# A nanobody against a beta/gamma crystallin domain

The target is a beta/gamma crystallin 'Greek key' domain-containing protein from Bacillales.

Target sequence: MIYNHLGYDLDVRASVNTFYEHINGDGHKYTLLSGESQEYVGDWWNDRISSVRVGPKTLVILFEHRGFKGRIKYLENLGDTPQLFNIHQGWSNDKISSIVTYRLC

Starting nanobody, numbered sequentially rather than by an antibody scheme: QVQLQESGGGLVQPGGSLRLSCAASGFTYIFISESWVRQAPGEGREWVSSIEWSDGDTYYDDSVKGRFTIARDNVKNTLYLLMDSLKSDDTAVYYCTTLRLIERRGRFDPVWGQGTQVTVSS

Predicted complex (target, then binder):
């Protein structure tokens, strides 16, 4: 019998979401686990995100302004594998400042 | 727990008007935004409009700006979408949604209604 001596459940790995500088998953990148959010993506990433690979069973919500304000774009992956979204068209092209991610399962 | 229920959808001719309502129940404080989102068959969910809880600022997708108006009645705890000059491209199921902060975890939790159908056809 194995106790979890670390005080957490090791089989609860959150989906990984990857944010890219360029479309098609190119350029600089960073990650958020599903359920994490950013009130501000930081000075370097502000207005730079052009594609997002959304992890399994995850909703990513993109906001135009800091603090979860402004126009909104929803990227929803209901599947079991990561799904890439290009966001370079419309209002969201290089205008993302805050992000919410939410695990759908 | 917040529960959202949309109403006011229906069949309307191009150029017509509708008012959608979204009644919220089961929770007394929401410190985030409230939004309308629509989904046509075979399409992804499309953000339509939002109103900020804290300051009342409104935002609209370019495709609906000037035709749709979002408003909130705080006494009735009801969100509205007033739709004028409707086009066939507006045909969709319309959902209201709210994004609330779960304080203990620093996380946000989207809540969706069940949707109301809007059909614009001649």
């Amino acid at each position: 019998m194995i106790y979890n001596h670390l005080g957490y459940d090791l089989d609860v790995r959150a989906s990984v979401n990857t944010f890219y500088e360029h479309i098609n998953g190119d350029g600089h990148k960073y990650t958020l686990l599903s359920g994490e959010s950013q009130e501000y993506v930081g000075d370097w990433w502000n207005d730079r995100i052009s594609s997002v690979r959304v992890g399994p069973k995850t909703l990513v919500i993109l906001f135009e302004h800091r603090g979860f304000k402004g126009r909104i774009k929803y990227l929803e992956n209901l599947g079991d594998t990561p799904q890439l979204f290009n966001i370079h068209q419309g209002w969201s092209n290089d205008k993302i400042s805050s992000i919410v991610t939410y695990r759908l399962c | 727990q917040v529960q959202l229920q949309e109403s006011g959808g229906g069949l309307v001719q191009p150029g017509g008007s509708l008012r959608l309502s979204c009644a919220a129940s089961g929770f007394t404080y929401i410190f985030i935004s409230e939004s309308w989102v629509r989904q046509a068959p075979g399409e992804g969910r499309e953000w339509v409009s939002s109103i900020e809880w804290s300051d009342g600022d409104t935002y609209y997708d370019d495709s609906v700006k000037g035709r749709f108006t979002i408003a909130r009645d705080n006494v009735k705890n009801t969100l509205y979408l007033l739709m004028d000059s409707l086009k066939s491209d507006d045909t969709a199921v319309y959902y209201c949604t709210t994004l609330r902060l779960i304080e203990r975890r620093g996380r946000f939790d989207p809540v969706w209604g069940q949707g109301t159908q809007v059909t614009v056809s001649s």

All structures and binding effects described here are computed predictions, not measurements.

## CDR2 and the target loop around K69

Binder E52 rests against target K69. Will the target be bound less tightly after E52Y?

No, it is predicted to be bound more tightly, and this variant becomes the current lead. Y52 meets target F68 and K69 and hydrogen-bonds to the G70 backbone, probably anchoring that loop. Binder D57 also gains a salt bridge to target K69, and binder Y59 reaches target H65.

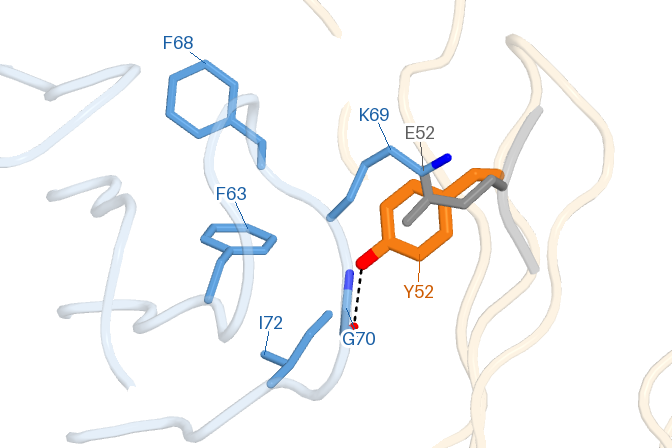
E52Y beside target F68, K69 and G70, with the old side chain gray, the new one orange and target residues blue. Only one of the repeated predictions is pictured each time, with dashes for its possible hydrogen bonds; the text goes by what most predictions agree on, which may be fewer bonds.

Binder S50 and S54 graze target I72 and K69 respectively, while binder Y59 lies against target H65 and G70, and binder L99 against target F63. Would S50N+S54K+Y59S+L99W bind less well than the current lead?

Yes, predicted binding is far weaker. No reliable pose emerges, so contacts cannot explain the loss.

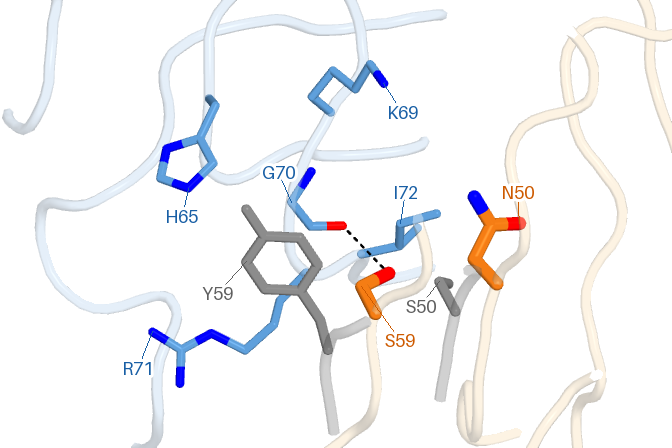
Y59S and S50N near target H65, G70 and I72.

## CDR1, CDR2 and CDR3 across the target's strands

Binder S33 has no lasting target contact. Is binding lower or higher after S33V?

Neither: it is computed to be essentially the same, and the change is set aside. V33 only brushes target I72, perhaps too lightly to matter, and binder P110 gains contact with target L59.

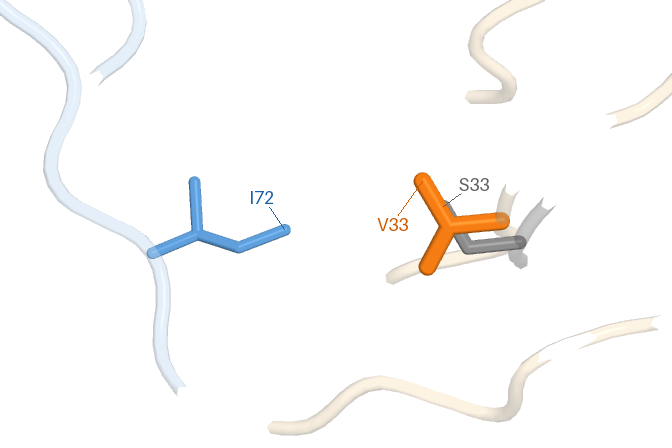
S33V beside target I72.

Binder S50 grazes target I72, D55 pairs with target K69, Y59 meets target H65 and G70, and P110 rests on target Y102. How does S50W+D55I+Y59T+P110W compare with the current lead?

It is predicted to underperform badly and has no trustworthy pose. Two tryptophans may crowd the interface as a salt bridge is removed, but neither effect is isolated.

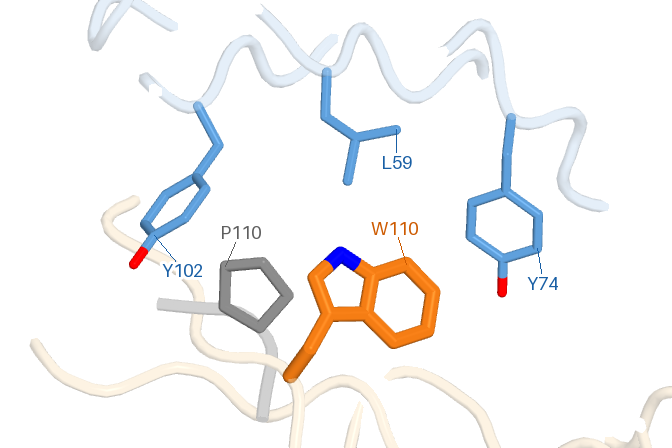
P110W near target L59, Y74 and Y102.

Binder S35 skims target I72 and Y74, Y52 holds target F68 through G70, L99 meets target F63, and F108 sits against target S37, F68 and V100. Could S35I+Y52E+L99Y+F108R boost binding?

No, it is expected to reduce binding sharply, and no dependable pose is found. Replacing two aromatic contact residues with charged ones is a plausible cause.

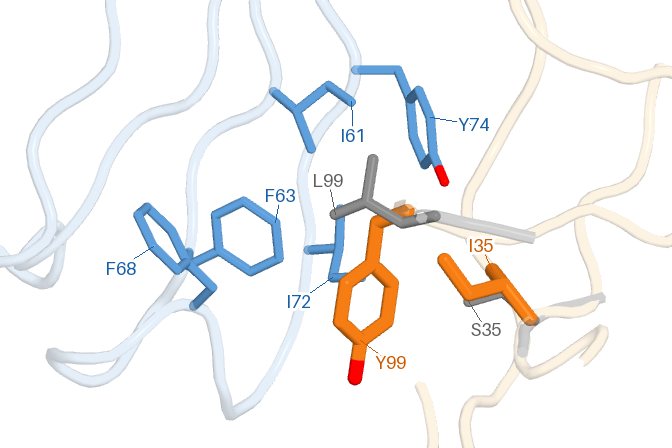
L99Y and S35I, laid onto the earlier pose, near target F63, I72 and Y74.

Binder Y52 holds target F68 through G70, D109 touches and hydrogen-bonds to target Y102, and binder L101 and I102 lack steady partners. Should Y52H+L101Y+I102D+D109L bind worse than the current lead?

No, it is predicted to bind better, and all four changes carry forward. H52 keeps only target K69, L109 lies against target Y102, and binder Y101 and D102 remain unengaged. Binder Y59 loses target H65. Nonpolar packing by L109 may outweigh the lost contacts.

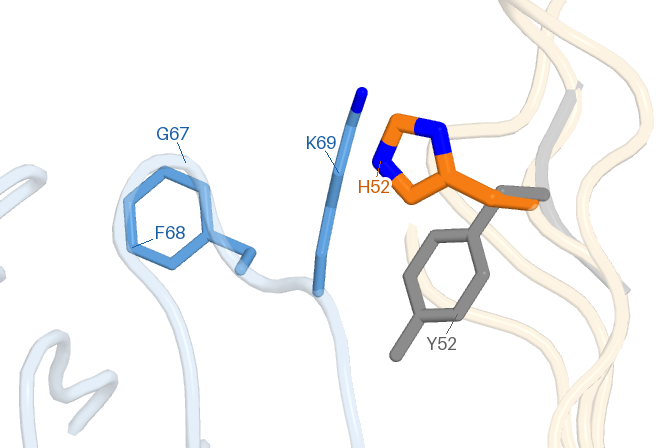
Y52H near target F68 and K69, with the old binder laid onto the new pose.

## Around target Y102 and F68

Binder L109 leans on target Y102. Will the target be bound less tightly after L109D?

Yes, modelled binding is weaker, so leucine stays. D109 still touches target Y102 and restores the hydrogen bond, while binder L99 gains target V100. The bond may not repay the cost of drawing a charged group partly out of water.

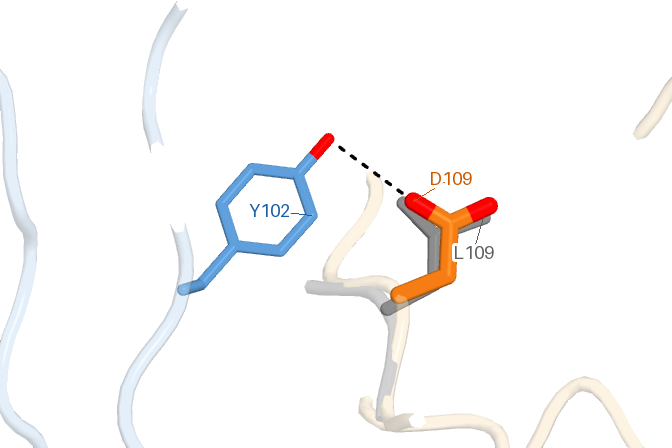
L109D beside target Y102.

Binder S50 grazes target I72, Y59 meets target G70, L99 meets target F63, and F108 covers target S37, F68 and V100. Would S50L+Y59F+L99T+F108W bind less well than the current lead?

Yes, far less well by prediction, with no settled pose. Reshaping several packing residues may spoil the fit, although no single change can be blamed.

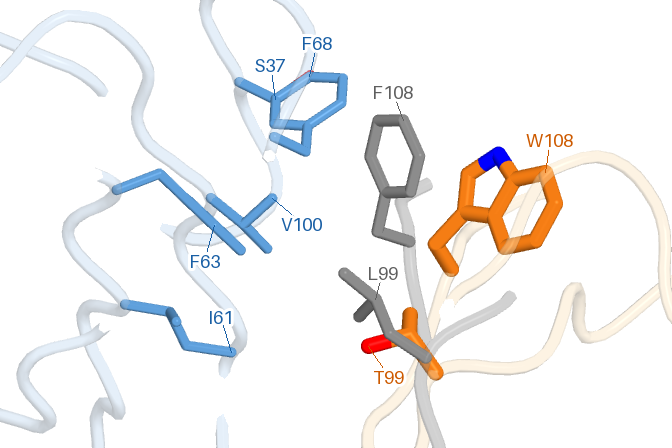
F108W and L99T, laid onto the earlier pose, near target F63, F68 and V100.

Binder S33 lacks a steady partner, H52 meets target K69, R107 skims target G35, and L109 rests on target Y102. Is binding lower or higher after S33T+H52T+R107P+L109Y?

Predicted binding is lower. T52 and Y109 keep the same partners, T33 brushes target F68, and P107 makes no lasting contact. Binder Y59 and L99 gain target H65 and F68 respectively, but binder K65 approaches target R71, where like charges may repel.

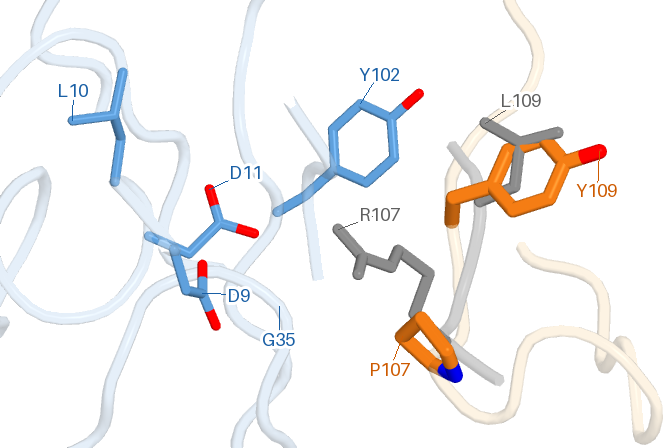
R107P and L109Y near target G35 and Y102.

## CDR3 arginines and the CDR2 face

Binder R104 makes no consistent target contact. How does R104Y affect the binder compared with the current lead?

It is expected to match the lead and is not kept. Y104 also finds no partner, which probably explains the indifference.

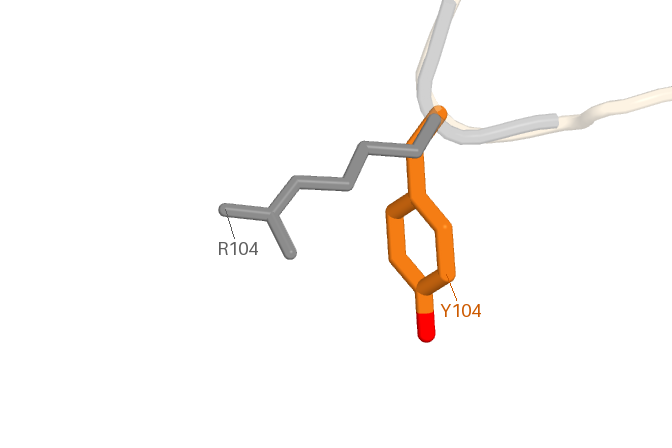
R104Y, with no target residue close enough to draw.

Binder Y59 meets target G70, T97 skims target Y74, R107 skims target G35, and binder R105 has no steady partner. Could Y59V+T97E+R105Y+R107E strengthen binding?

No, computed binding falls steeply. Yet V59 meets target G70 and R71, E97 hydrogen-bonds to target Y74, Y105 brushes target M1 and N4, and E107 still skims target G35. Binder I32 and W112 also gain target F68 and L59 respectively. These contacts do not explain the loss, though partly burying E97 could be costly.

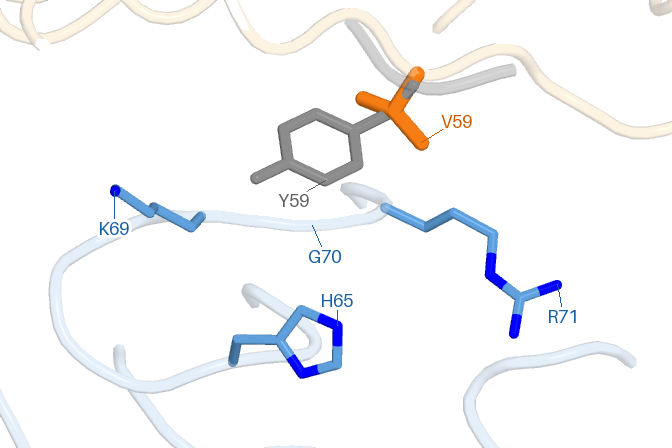
Y59V near target H65, G70 and R71.

Binder S54 grazes target K69, with which binder D55 forms a salt bridge, while binder Y59 and L99 meet target G70 and F63 respectively. Should S54D+D55M+Y59K+L99N bind worse than the current lead?

Yes, it is predicted to be far worse, without a credible pose. Losing the salt bridge and putting polar asparagine beside target F63 may both contribute.

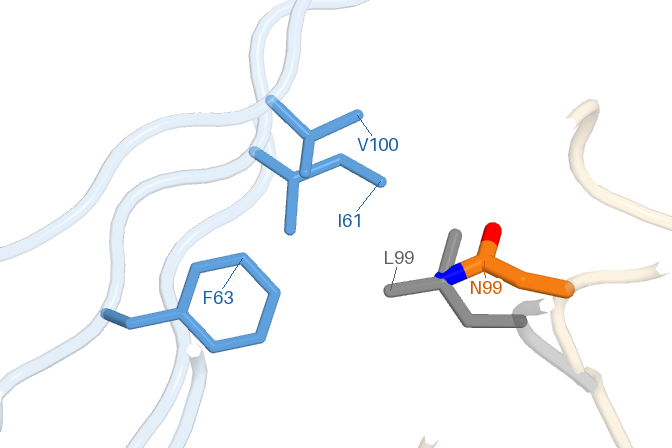
L99N, laid onto the earlier pose, near target I61, F63 and V100.

## Around target I72 and its neighboring loop

Binder S50 lightly touches target I72, R107 skims target G35, and binder R104 and R105 lack steady contacts. Will the target be bound less tightly after S50L+R104Q+R105K+R107H?

Yes, much less tightly in the prediction. L50 presses on target I72, binder Y59 regains target H65, and contacts at the other changed positions stay the same. Crowding at position 50 is one possible cause, and losing three arginines is another.

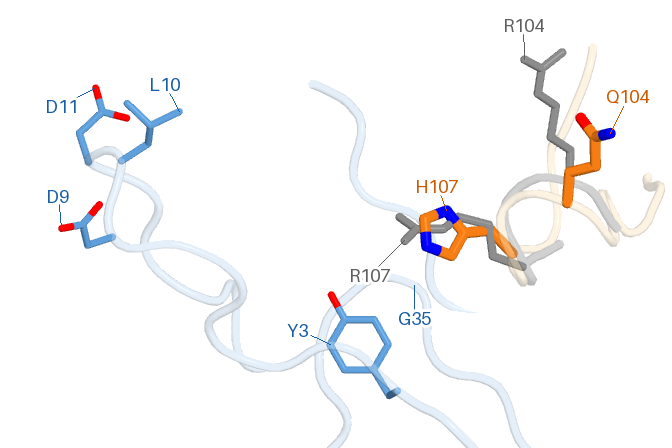
R107H and R104Q near target D9, D11 and G35.

Binder S50 only just reaches target I72. Would S50D alone bind less well than the current lead?

Yes, modelled binding is far weaker. D50 sits against target I72, and binder Y59 and L99 gain target H65 and V100 respectively. A charge confined beside a hydrophobic side chain probably costs more than those contacts return.

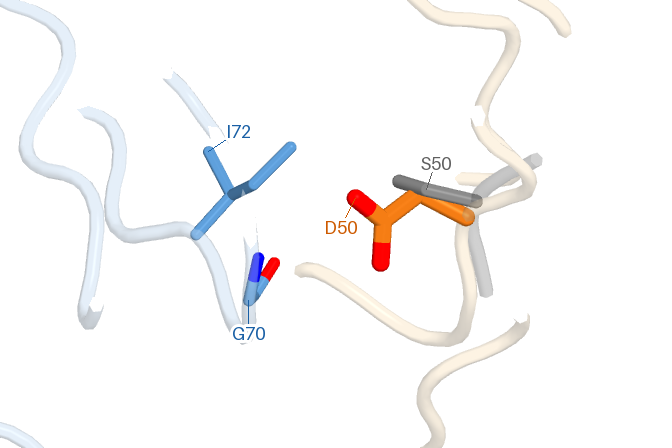
S50D beside target G70 and I72.

Binder H52 rests on target K69. Is binding lower or higher after H52A?

Neither: predicted binding stays level, and histidine is retained. A52 still meets target K69, and binder I32 gains target F68, suggesting that the histidine ring is dispensable here.

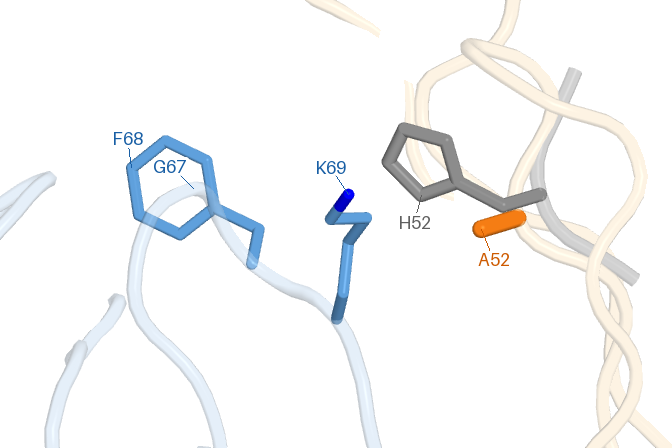
H52A near target G67, F68 and K69.

Binder S54 grazes target K69, Y59 meets target G70, P110 rests on target L59 and Y102, and binder R105 is unengaged. How does S54T+Y59A+R105Y+P110A fare against the current lead?

It is expected to fall far short. T54 loses contact, A59 keeps target G70, Y105 brushes target Y8, and A110 scarcely reaches target Y102. Binder I32 and L99 gain target F68 and V100 respectively, but the two alanines may leave too little packing surface.

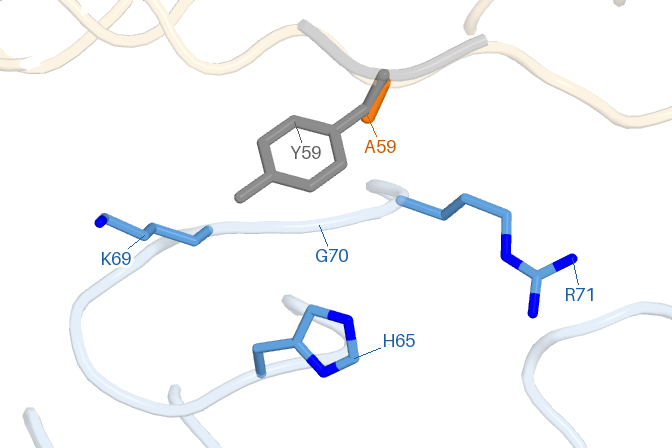
Y59A near target H65, G70 and R71.

## CDR1 and its neighbors

Binder Y29 and S33 lack steady contacts, H52 meets target K69, and L109 leans on target Y102. Could Y29G+S33V+H52Y+L109D boost binding?

Yes, predicted binding improves, making this the current lead. V33 meets target I72, Y52 lies against target K69 and G70 and hydrogen-bonds to the G70 backbone, and D109 hydrogen-bonds to target Y102. Binder G29 stays unengaged, while binder Y59 adds target H65 and R71. Alone, S33V is neutral and L109D unfavorable, so the gain may come from Y52, G29 or the combination.

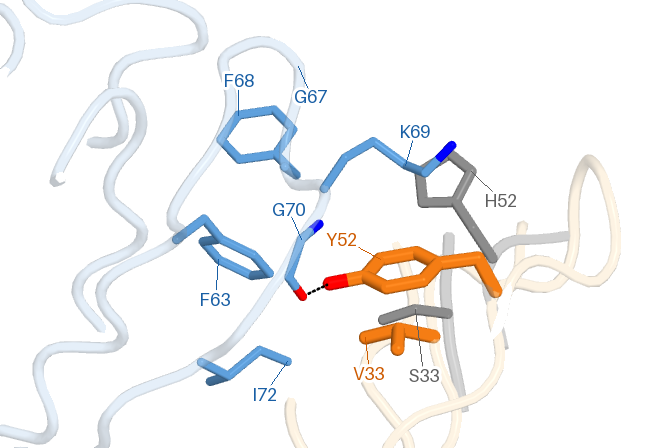
H52Y and S33V near target K69, G70 and I72.

Binder F31 has no lasting target contact. Should F31Q bind worse than the current lead?

No, it is predicted to bind about as well, and it is not kept. Q31 likewise has no partner, probably making the position tolerant. Binder R107 gains a hydrogen bond to the target G35 backbone, while binder D109 loses its bond to target Y102.

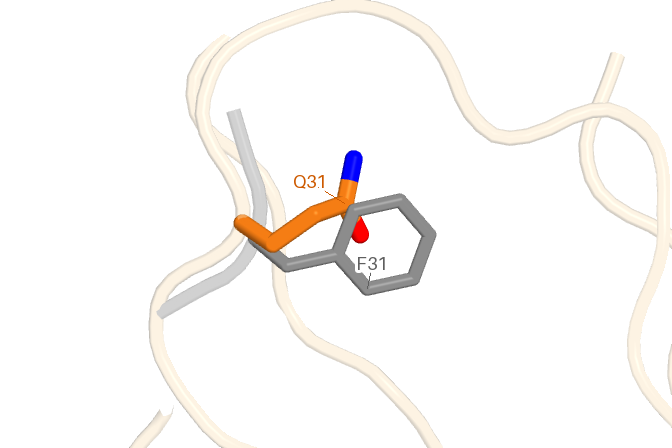
F31Q, with no target residue close enough to draw.

## The whole interface

The best design carries Y29G+S33V+E52Y+L101Y+I102D. It is predicted to bind far better than the start, with a confidently modelled interface.

Final sequence: QVQLQESGGGLVQPGGSLRLSCAASGFTGIFIVESWVRQAPGEGREWVSSIYWSDGDTYYDDSVKGRFTIARDNVKNTLYLLMDSLKSDDTAVYYCTTLRYDERRGRFDPVWGQGTQVTVSS

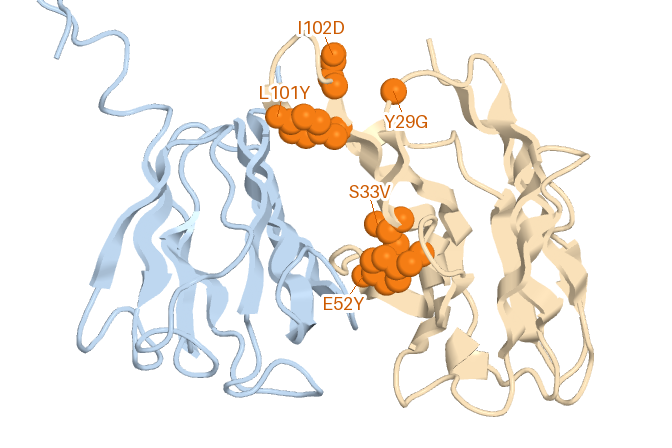
The final complex, with the target pale blue, the binder pale orange and side chains that differ from the start as orange spheres.

The predictions favor nonpolar and aromatic cover over the target's strands: binder V33 and W47 on target I72, binder V37, W47 and W112 on target Y74, L99 on target F63, F108 on target V100 and nearby F68, and P110 on target L59 and Y102. At binder position 109, leucine beats aspartate in a direct comparison, although the best design has aspartate.

Along the target's loop, they favor tyrosines at binder positions 52 and 59, with acidic binder D55 and D57 pairing with target K69.

They disfavor aspartate at binder position 50, where small, neutral serine is the safest choice. Every variant replacing binder S50, Y59, L99, F108 or P110 is predicted to be far worse, so these are best left alone, although only S50D is tested by itself.